Design review: a helical minibinder for an Xcc1710-like domain-containing protein

The target was an Xcc1710-like domain-containing protein from a Gammaproteobacteria bacterium.

Target sequence: MIPRPTRINMKFAEDNLSAENRITRYGSGFIEVGQQRFEHGILVFPDTAVRRWNCASIDQASQENLREIIDYQPELVLIGSGETFGFPDFALQAWLQQRRIGCEVMDSAAACRTFNVLVSEQRNVAAALLLP

Starting binder, 83 residues: NPSEDDLLREYLESSPRFLKRLVRIFRDLVRELIEAIRNGESPEEIRRLAEEVAAFARDIMQRYQQYERVRALIAARRAERQQ

Backbone model:
């Protein structure tokens, strides 16, 4: 059983999240998190380092390349499918459902905007983002 | 395929709840924009907020269109099974 964070621990986590893991800019071919620029797909979490998403297109999204999302156990993963909306394999959604992880798919720009707001609301959200 | 139908049905059940969350975010941004105008904040800040409001409106519209496409897909698949 994971203990509940205290009020001080929640404030520290919130401050770190606001300062370190905000998507600060995005555009064609790039996403910036804090002061770091990425020109490849990324996995973004509220309170840990950004990871590479080894995925070139939405149809390649898989349990294998989303393992770190599963390990993190967010309540919700936002999947940014790239410049335009596309569905990942339904098998992937089934795997997330079995692990009680919500899954919301949208184009990557929308995912970036939604991630920032949900993170600011202290939600346990992760994002898997292809480049816009 | 029953597992695919289950996933599509789950999507239709959960998507309205997530859409409601997006609408709440949109309303909060609109309120923030109105306050910025009332407080006489800079034209640059007002434009930034207006662009965010517009972006979320587009996100909501795209989500609704996606929801309708999934509904149509489920209906078409059921019609095919009825023969």
């Amino acid at each position: 059983m994971i203990p509940r964070p205290t009020r001080i621990n929640m404030k520290f986590a919130e401050d770190n999240l606001s300062a370190e893991n905000r998507i600060t800019r995005y555009g064609s071919g790039f996403i910036e998190v804090g002061q770091q620029r990425f020109e490849h797909g990324i996995l973004v979490f509220p309170d840990t380092a950004v990871r590479r998403w080894n995925c070139a297109s939405i149809d390649q999204a898989s349990q294998e390349n989303l393992r770190e999302i599963i390990d993190y156990q967010p309540e919700l993963v936002l999947i940014g499918s790239g410049e335009t909306f596309g569905f990942p394999d339904f098998a992937l959604q089934a795997w997330l459902q079995q692990r009680r992880i919500g899954c919301e798919v949208m184009d990557s720009a929308a995912a970036c905007r939604t991630f920032n707001v949900l993170v600011s609301e202290q939600r346990n959200v992760a994002a898997a983002l292809l480049l816009p | 395929n029953p597992s695919e139908d289950d996933l599509l049905r789950e999507y239709l059940e959960s998507s309205p709840r997530f859409l409601k969350r997006l609408v709440r975010i949109f309303r909060d941004l609109v309120r923030e924009l109105i306050e910025a105008i009332r407080n006489g904040e800079s034209p640059e800040e007002i434009r930034r907020l207006a662009e965010e409001v517009a972006a979320f409106a587009r996100d909501i519209m795209q989500r609704y269109q996606q929801y309708e496409r999934v509904r149509a897909l489920i209906a078409a698949r059921r019609a095919e099974r009825q023969q």

The site combined an aromatic region (target F85, F87 and F90), a strand surface carrying E104 and M106, and a helical face running from A110 through R113 and V117 to E121. The binder met it with two helices. In the first, binder L7 and L8 rested against target F90, F18 against E104 and M106, and I25 against V117. In the second, binder F56 and D59 engaged target R113, R63 paired with E104, and Q66 and V70 reached the aromatic loop at F85 and F87.

All structures and binding effects described here were computed, and none was measured. Each mutant was built on and compared with the working design, the best one up to that point. Substitutions always refer to the binder.

1. L8A+Q66M ranked worse. Binder L8 had lain against target F90, and Q66 against target F85 and F87, but the mutant could not be placed reliably on the target. Alanine probably offered too little surface to cover a phenylalanine ring, although the methionine may also have contributed. The starting binder remained the working design.

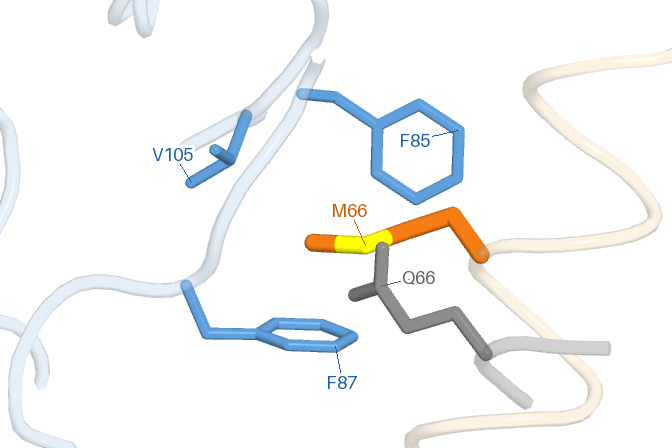
Q66M beside target F85, F87 and V105, with the old side chain in gray, the new one in orange and target residues in blue. Each close-up shows one of several predicted models, with close polar atoms joined by dashes; only those that persist from model to model count as bonds in the text.

2. L7Q+R21T was predicted to bind better and became the working design. Glutamine at position 7 kept the leucine's contact with target A94 but left F90. Binder R21 had touched target L118 while sitting near the positive R123, whereas threonine only grazed L118 and carried no charge. The binder repositioned, bringing its F18 onto target L78 and its I25 onto target R113 and T114, while its A55 contact and D59 salt bridge with R113 disappeared. Relief of repulsion was a plausible cause of the gain, but neither substitution was tested alone.

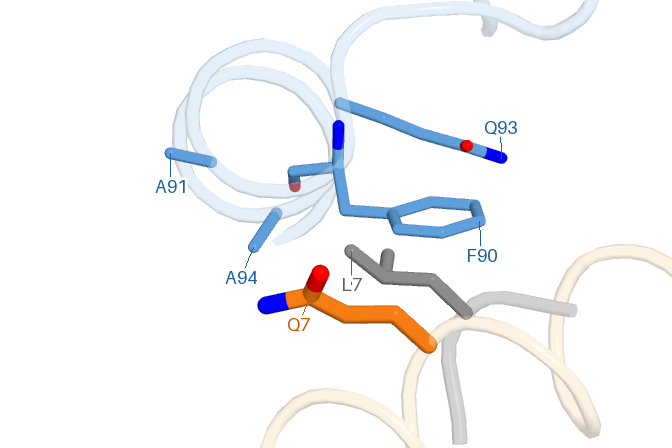
L7Q with target F90, A91, Q93 and A94.

3. With I25K+E52D, the modelled interface deteriorated. Binder I25 had fitted against target R113, T114 and V117. Lysine kept only V117 of these and reached out to form a salt bridge with target E121. On the second helix, the shorter D52 lost the salt bridge that E52 had made with target R113. Binder E32 also let go of that arginine as D59 regained it. The new ion pairs apparently did not repay these losses.

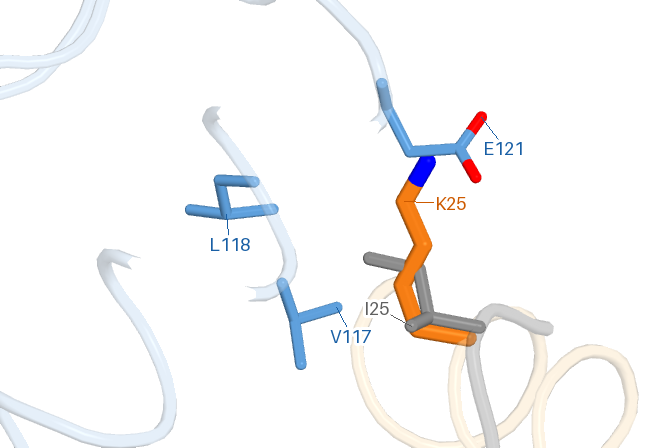
I25K with target V117, L118 and E121, the old binder superimposed on the new pose.

4. R63E+Q66H was predicted to be severely damaging. Binder R63 had touched target F85, formed a salt bridge with E104 and donated a hydrogen bond to the V105 backbone, while binder Q66 had rested on target F87. No dependable binding geometry emerged for the mutant. Glutamate could not donate that hydrogen bond and would have faced E104 with a like charge, making R63E the likelier cause, though Q66H was not cleared.

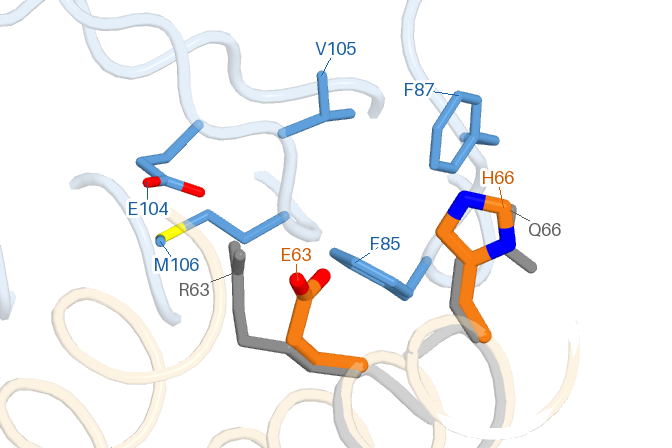
R63E+Q66H with target F85, F87, E104, V105 and M106, the mutant superimposed on the earlier design's pose.

5. E10H+I25W was predicted to bind worse. Histidine preserved both the contact and the hydrogen bond that binder E10 had made with target Q97. Tryptophan lay against target V117 and E121, giving up the isoleucine's contacts with R113 and T114. The binder moved, and its E32 and E52 both lost their salt bridges to target R113. The large ring may have fitted poorly where a compact branched side chain had sat.

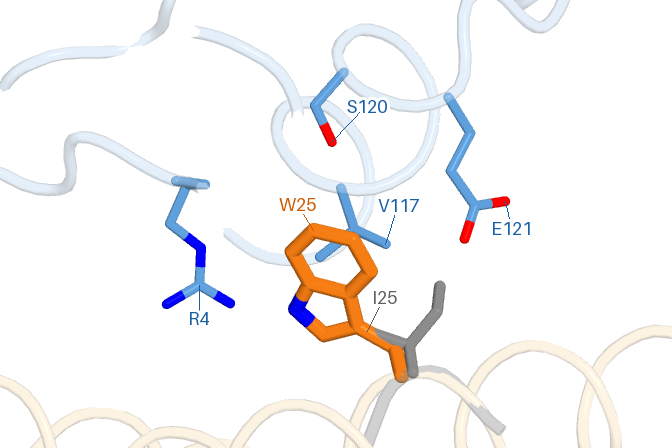
I25W with target R4, V117, S120 and E121, the old binder superimposed on the new pose.

6. I25Y+E32N also ranked below the working design. Tyrosine retained only target V117 of the isoleucine's three partners, and neutral N32 gave up the glutamate's salt bridge to target R113. In the altered pose, binder D59 paired with R113 and E52 no longer did. Lysine, tryptophan and tyrosine had all accompanied a decline, suggesting that position 25 preferred a compact nonpolar residue, although each came with a second substitution.

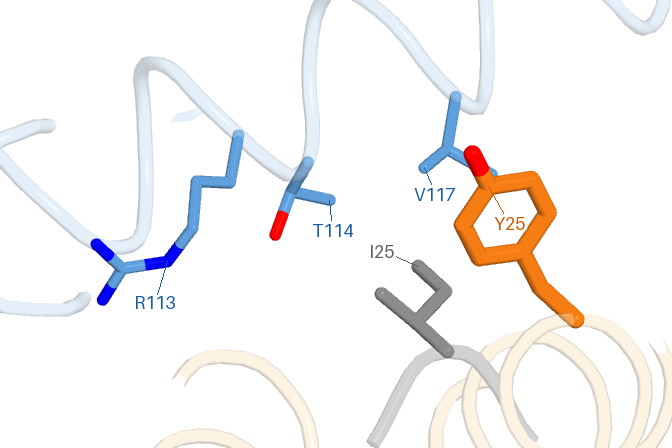
I25Y with target R113, T114 and V117.

7. The modelled interface deteriorated sharply with F18H+A55E. Binder F18 had filled a largely nonpolar patch formed by target L78, E104, M106 and T114, whereas A55 had only brushed target D107. The mutant's placement was too uncertain to assign new contacts. A smaller, polar ring seemed a poor match for the leucine and methionine, but this pair alone could not apportion the loss.

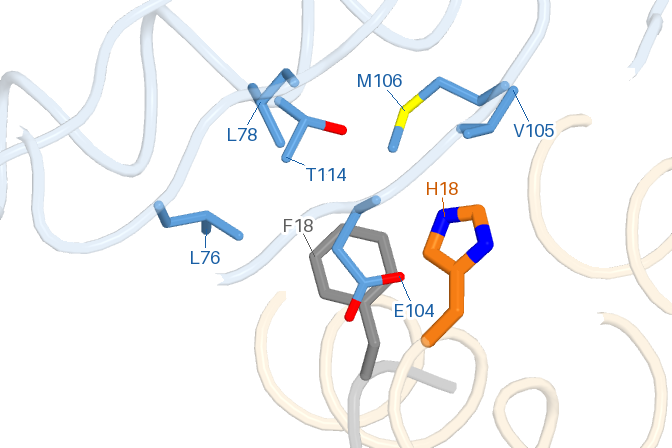
F18H with target L76, L78, E104, V105, M106 and T114.

8. F18N, on its own, was predicted to bind far worse. With the phenylalanine gone from the patch around target L78 and M106, no reliable complex was obtained. This isolated position 18 as important. Asparagine was presumably too short and too polar to cover that surface, which also strengthened the case against histidine there.

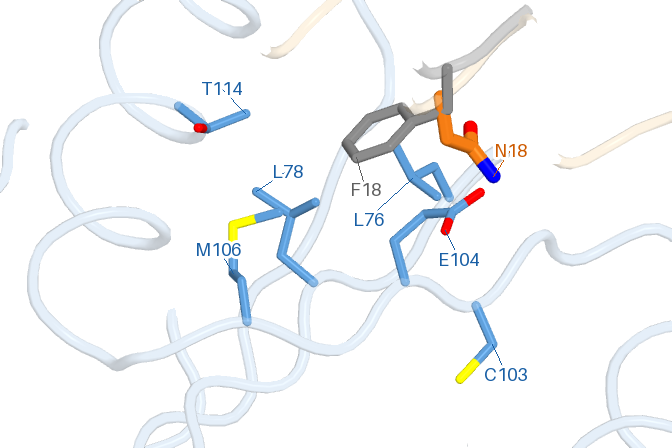
F18N with target L76, L78, C103, E104, M106 and T114, the mutant superimposed on the earlier design's pose.

9. E41D+F56H was predicted to be tolerated, ranking about level, and was not carried forward. Binder position 41, in a loop, made no lasting target contact with either acid. H56 still lay against target R113, as the phenylalanine had, but lost A110. The binder settled differently, with its L8 leaving target F90 and its Q7 gaining a hydrogen bond to the backbone of target P88. A flat ring beside the arginine may have preserved much of the phenylalanine's role.

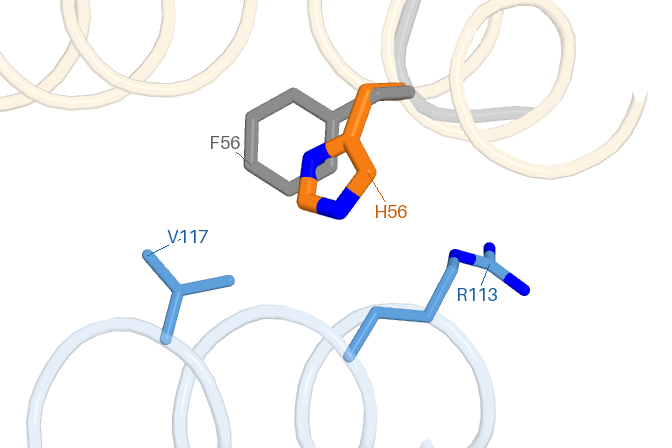
F56H with target R113 and V117, the old binder superimposed on the new pose.

10. F18L+R58E left the ranking essentially unchanged, and the working design stood. Leucine kept target E104 and T114, lost L78 and M106, and picked up L118. Binder R58 had been only marginally in reach of target D107, and E58 made no persistent contact. As the binder adjusted, its Y11 gained a hydrogen bond to target E104. Set against histidine and asparagine, leucine suggested that nonpolar bulk mattered more than aromaticity at position 18.

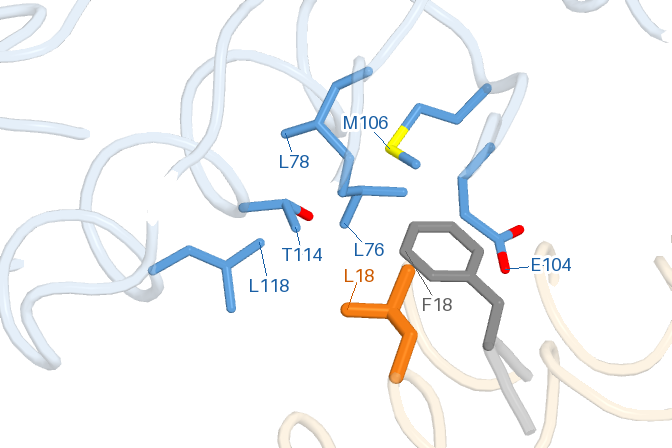
F18L with target L76, L78, E104, M106, T114 and L118.

11. F56D ranked far worse. The aspartate formed a salt bridge with target R113, but it replaced a ring that had covered both R113 and A110. The binder shifted, losing the salt bridges from its E32 and E52 to that arginine, along with the I25 contact there. An ion pair was evidently no substitute for the ring, perhaps because R113 already had acidic partners and also offered a broad surface to pack against.

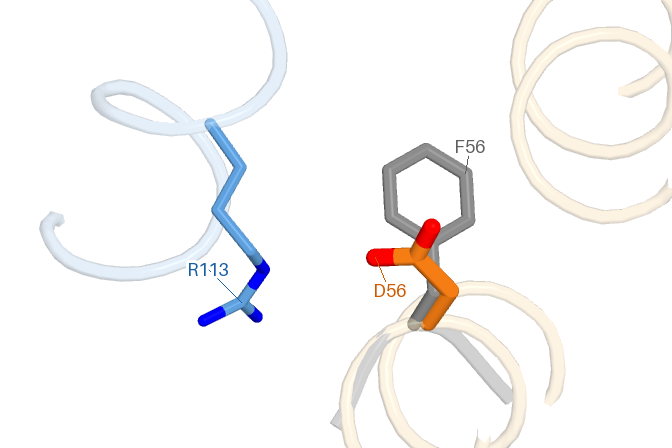
F56D with target R113, the old binder superimposed on the new pose.

12. F18L+F56L was predicted to be highly damaging. It removed the rings that had met target L78 and M106 on one side and A110 and R113 on the other, and the model found no trustworthy arrangement. Because F18L had been tolerated alongside R58E, the likely explanation was either that leucine suited position 56 poorly or that the interface could not spare both rings at once.

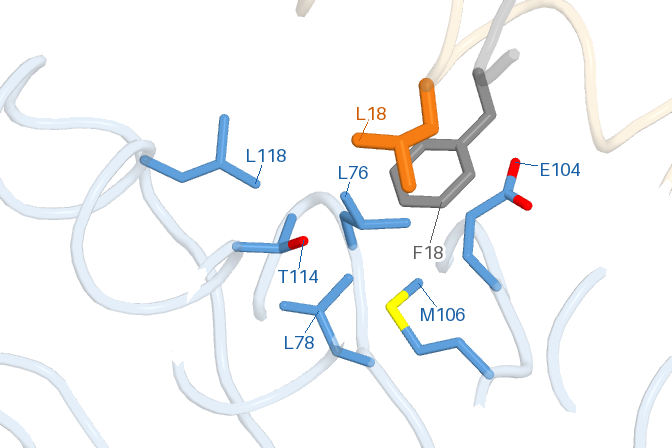
F18L with target L76, L78, E104, M106, T114 and L118.

13. For E41K+F56Y, predicted binding was worse. Tyrosine stayed against target R113 and added a hydrogen bond to its backbone, but lost A110, while binder K41 remained clear of the target. Binder Q7 and L8 slipped off target A94 and F90. Much the same rearrangement had been tolerated with E41D+F56H, so the contacts did not explain the decline, and the charge reversal at position 41 could not be excluded.

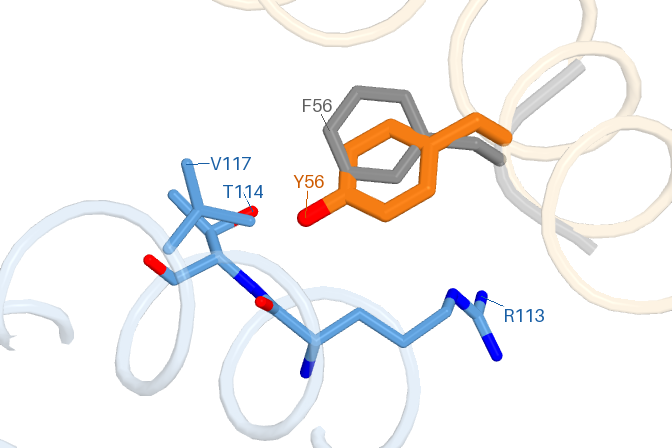
F56Y with target R113, T114 and V117, the old binder superimposed on the new pose.

14. A55E alone was predicted to be advantageous and entered the working design. Where the alanine had scarcely reached target D107, the longer glutamate lay against target R113. An acid beside an arginine was chemically reasonable, although no salt bridge was seen. Binder F56 gained target T114 in the new pose, and the design improved despite losing the contacts of binder Q7, L8 and I25 with target A94, F90 and R113, respectively. The result pointed to F18H as the main problem in mutant 7.

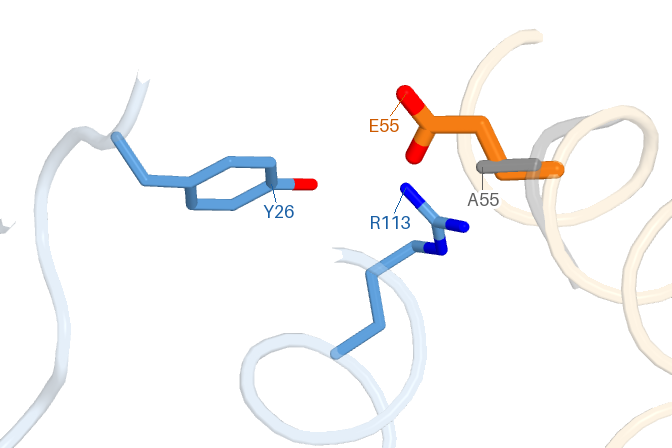
A55E with target Y26 and R113, the old binder superimposed on the new pose.

15. With P16G+E80A, the modelled interface improved greatly, and both substitutions were kept. Neither position made steady contact with the target, before or after. The binder nonetheless reseated, with its L8 moving from target F87 to F90, its Y11 also meeting F90 and its Q7 reaching target A91. Removing a proline may have let the first helix adjust to this surface, but the effect was indirect and could not be assigned to either substitution.

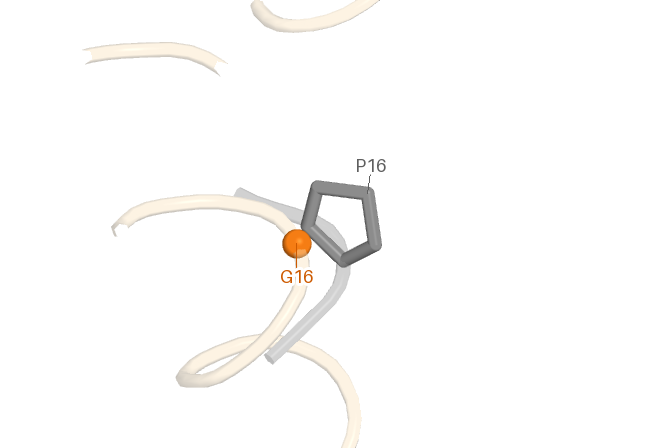
P16G, with no target residue close enough to be drawn.

16. E10M+Q62N ranked better and was adopted. Binder E10 had touched target A94 and Q97, and methionine kept only A94, a nonpolar partner suited to it. Binder Q62 had skimmed target F85 and D107, and the shorter asparagine withdrew from both. Elsewhere, binder P2 met target Q98 and binder Q7 formed a hydrogen bond to the backbone of target A91, although binder D59 came near the like-charged target D107. Closer seating of the binder's N-terminal end may have accounted for the gain.

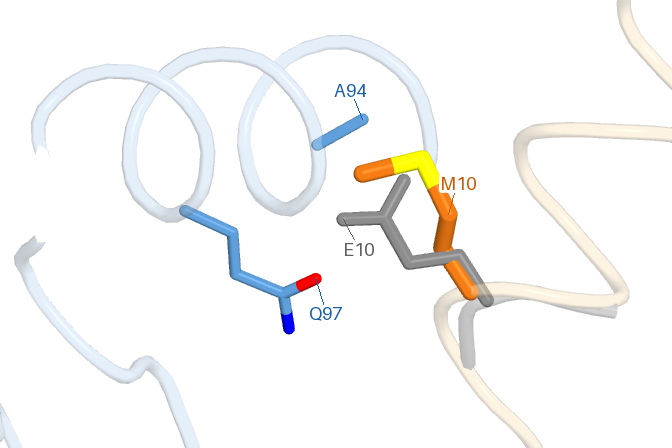
E10M with target A94 and Q97.

Mutant 16 was the best design overall, carrying L7Q+E10M+P16G+R21T+A55E+Q62N+E80A. It ranked far above the start, and its interface was predicted with confidence.

Final sequence: NPSEDDQLRMYLESSGRFLKTLVRIFRDLVRELIEAIRNGESPEEIRRLAEEVAEFARDIMNRYQQYERVRALIAARRAARQQ

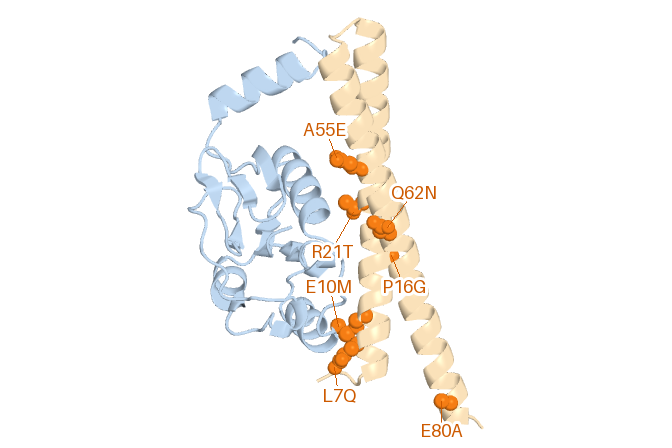
The whole final complex, with the target in pale blue, the binder in pale orange and side chains that differ from the start as orange spheres.

The predictions favored an interface built around two binder phenylalanines. Position 18 needed nonpolar bulk over target L78, M106 and T114, with leucine tolerated in one pairing. Position 56 did best with a ring against target R113, with histidine a possible alternative, and the final F56 also covered T114 and V117. On evidence from paired substitutions, the predictions also favored compact I25 against target V117, and R63 to meet target E104 and the V105 backbone.

Around that core, the best model placed binder E55 and D59 beside target R113, covered target F87 and F90 with binder L8, Y11, Q66, R69 and V70, and set binder Q7 and M10 against target A91 and A94. It kept uncharged T21 and the noncontacting G16, N62 and A80, whose separate contributions remained unknown. The predictions argued against polar residues at binder position 18, long charged or large aromatic residues at 25, an acid at 56 or 63, and replacing both phenylalanines with leucine. Above all, they favored preserving nonpolar coverage over trading it for another salt bridge.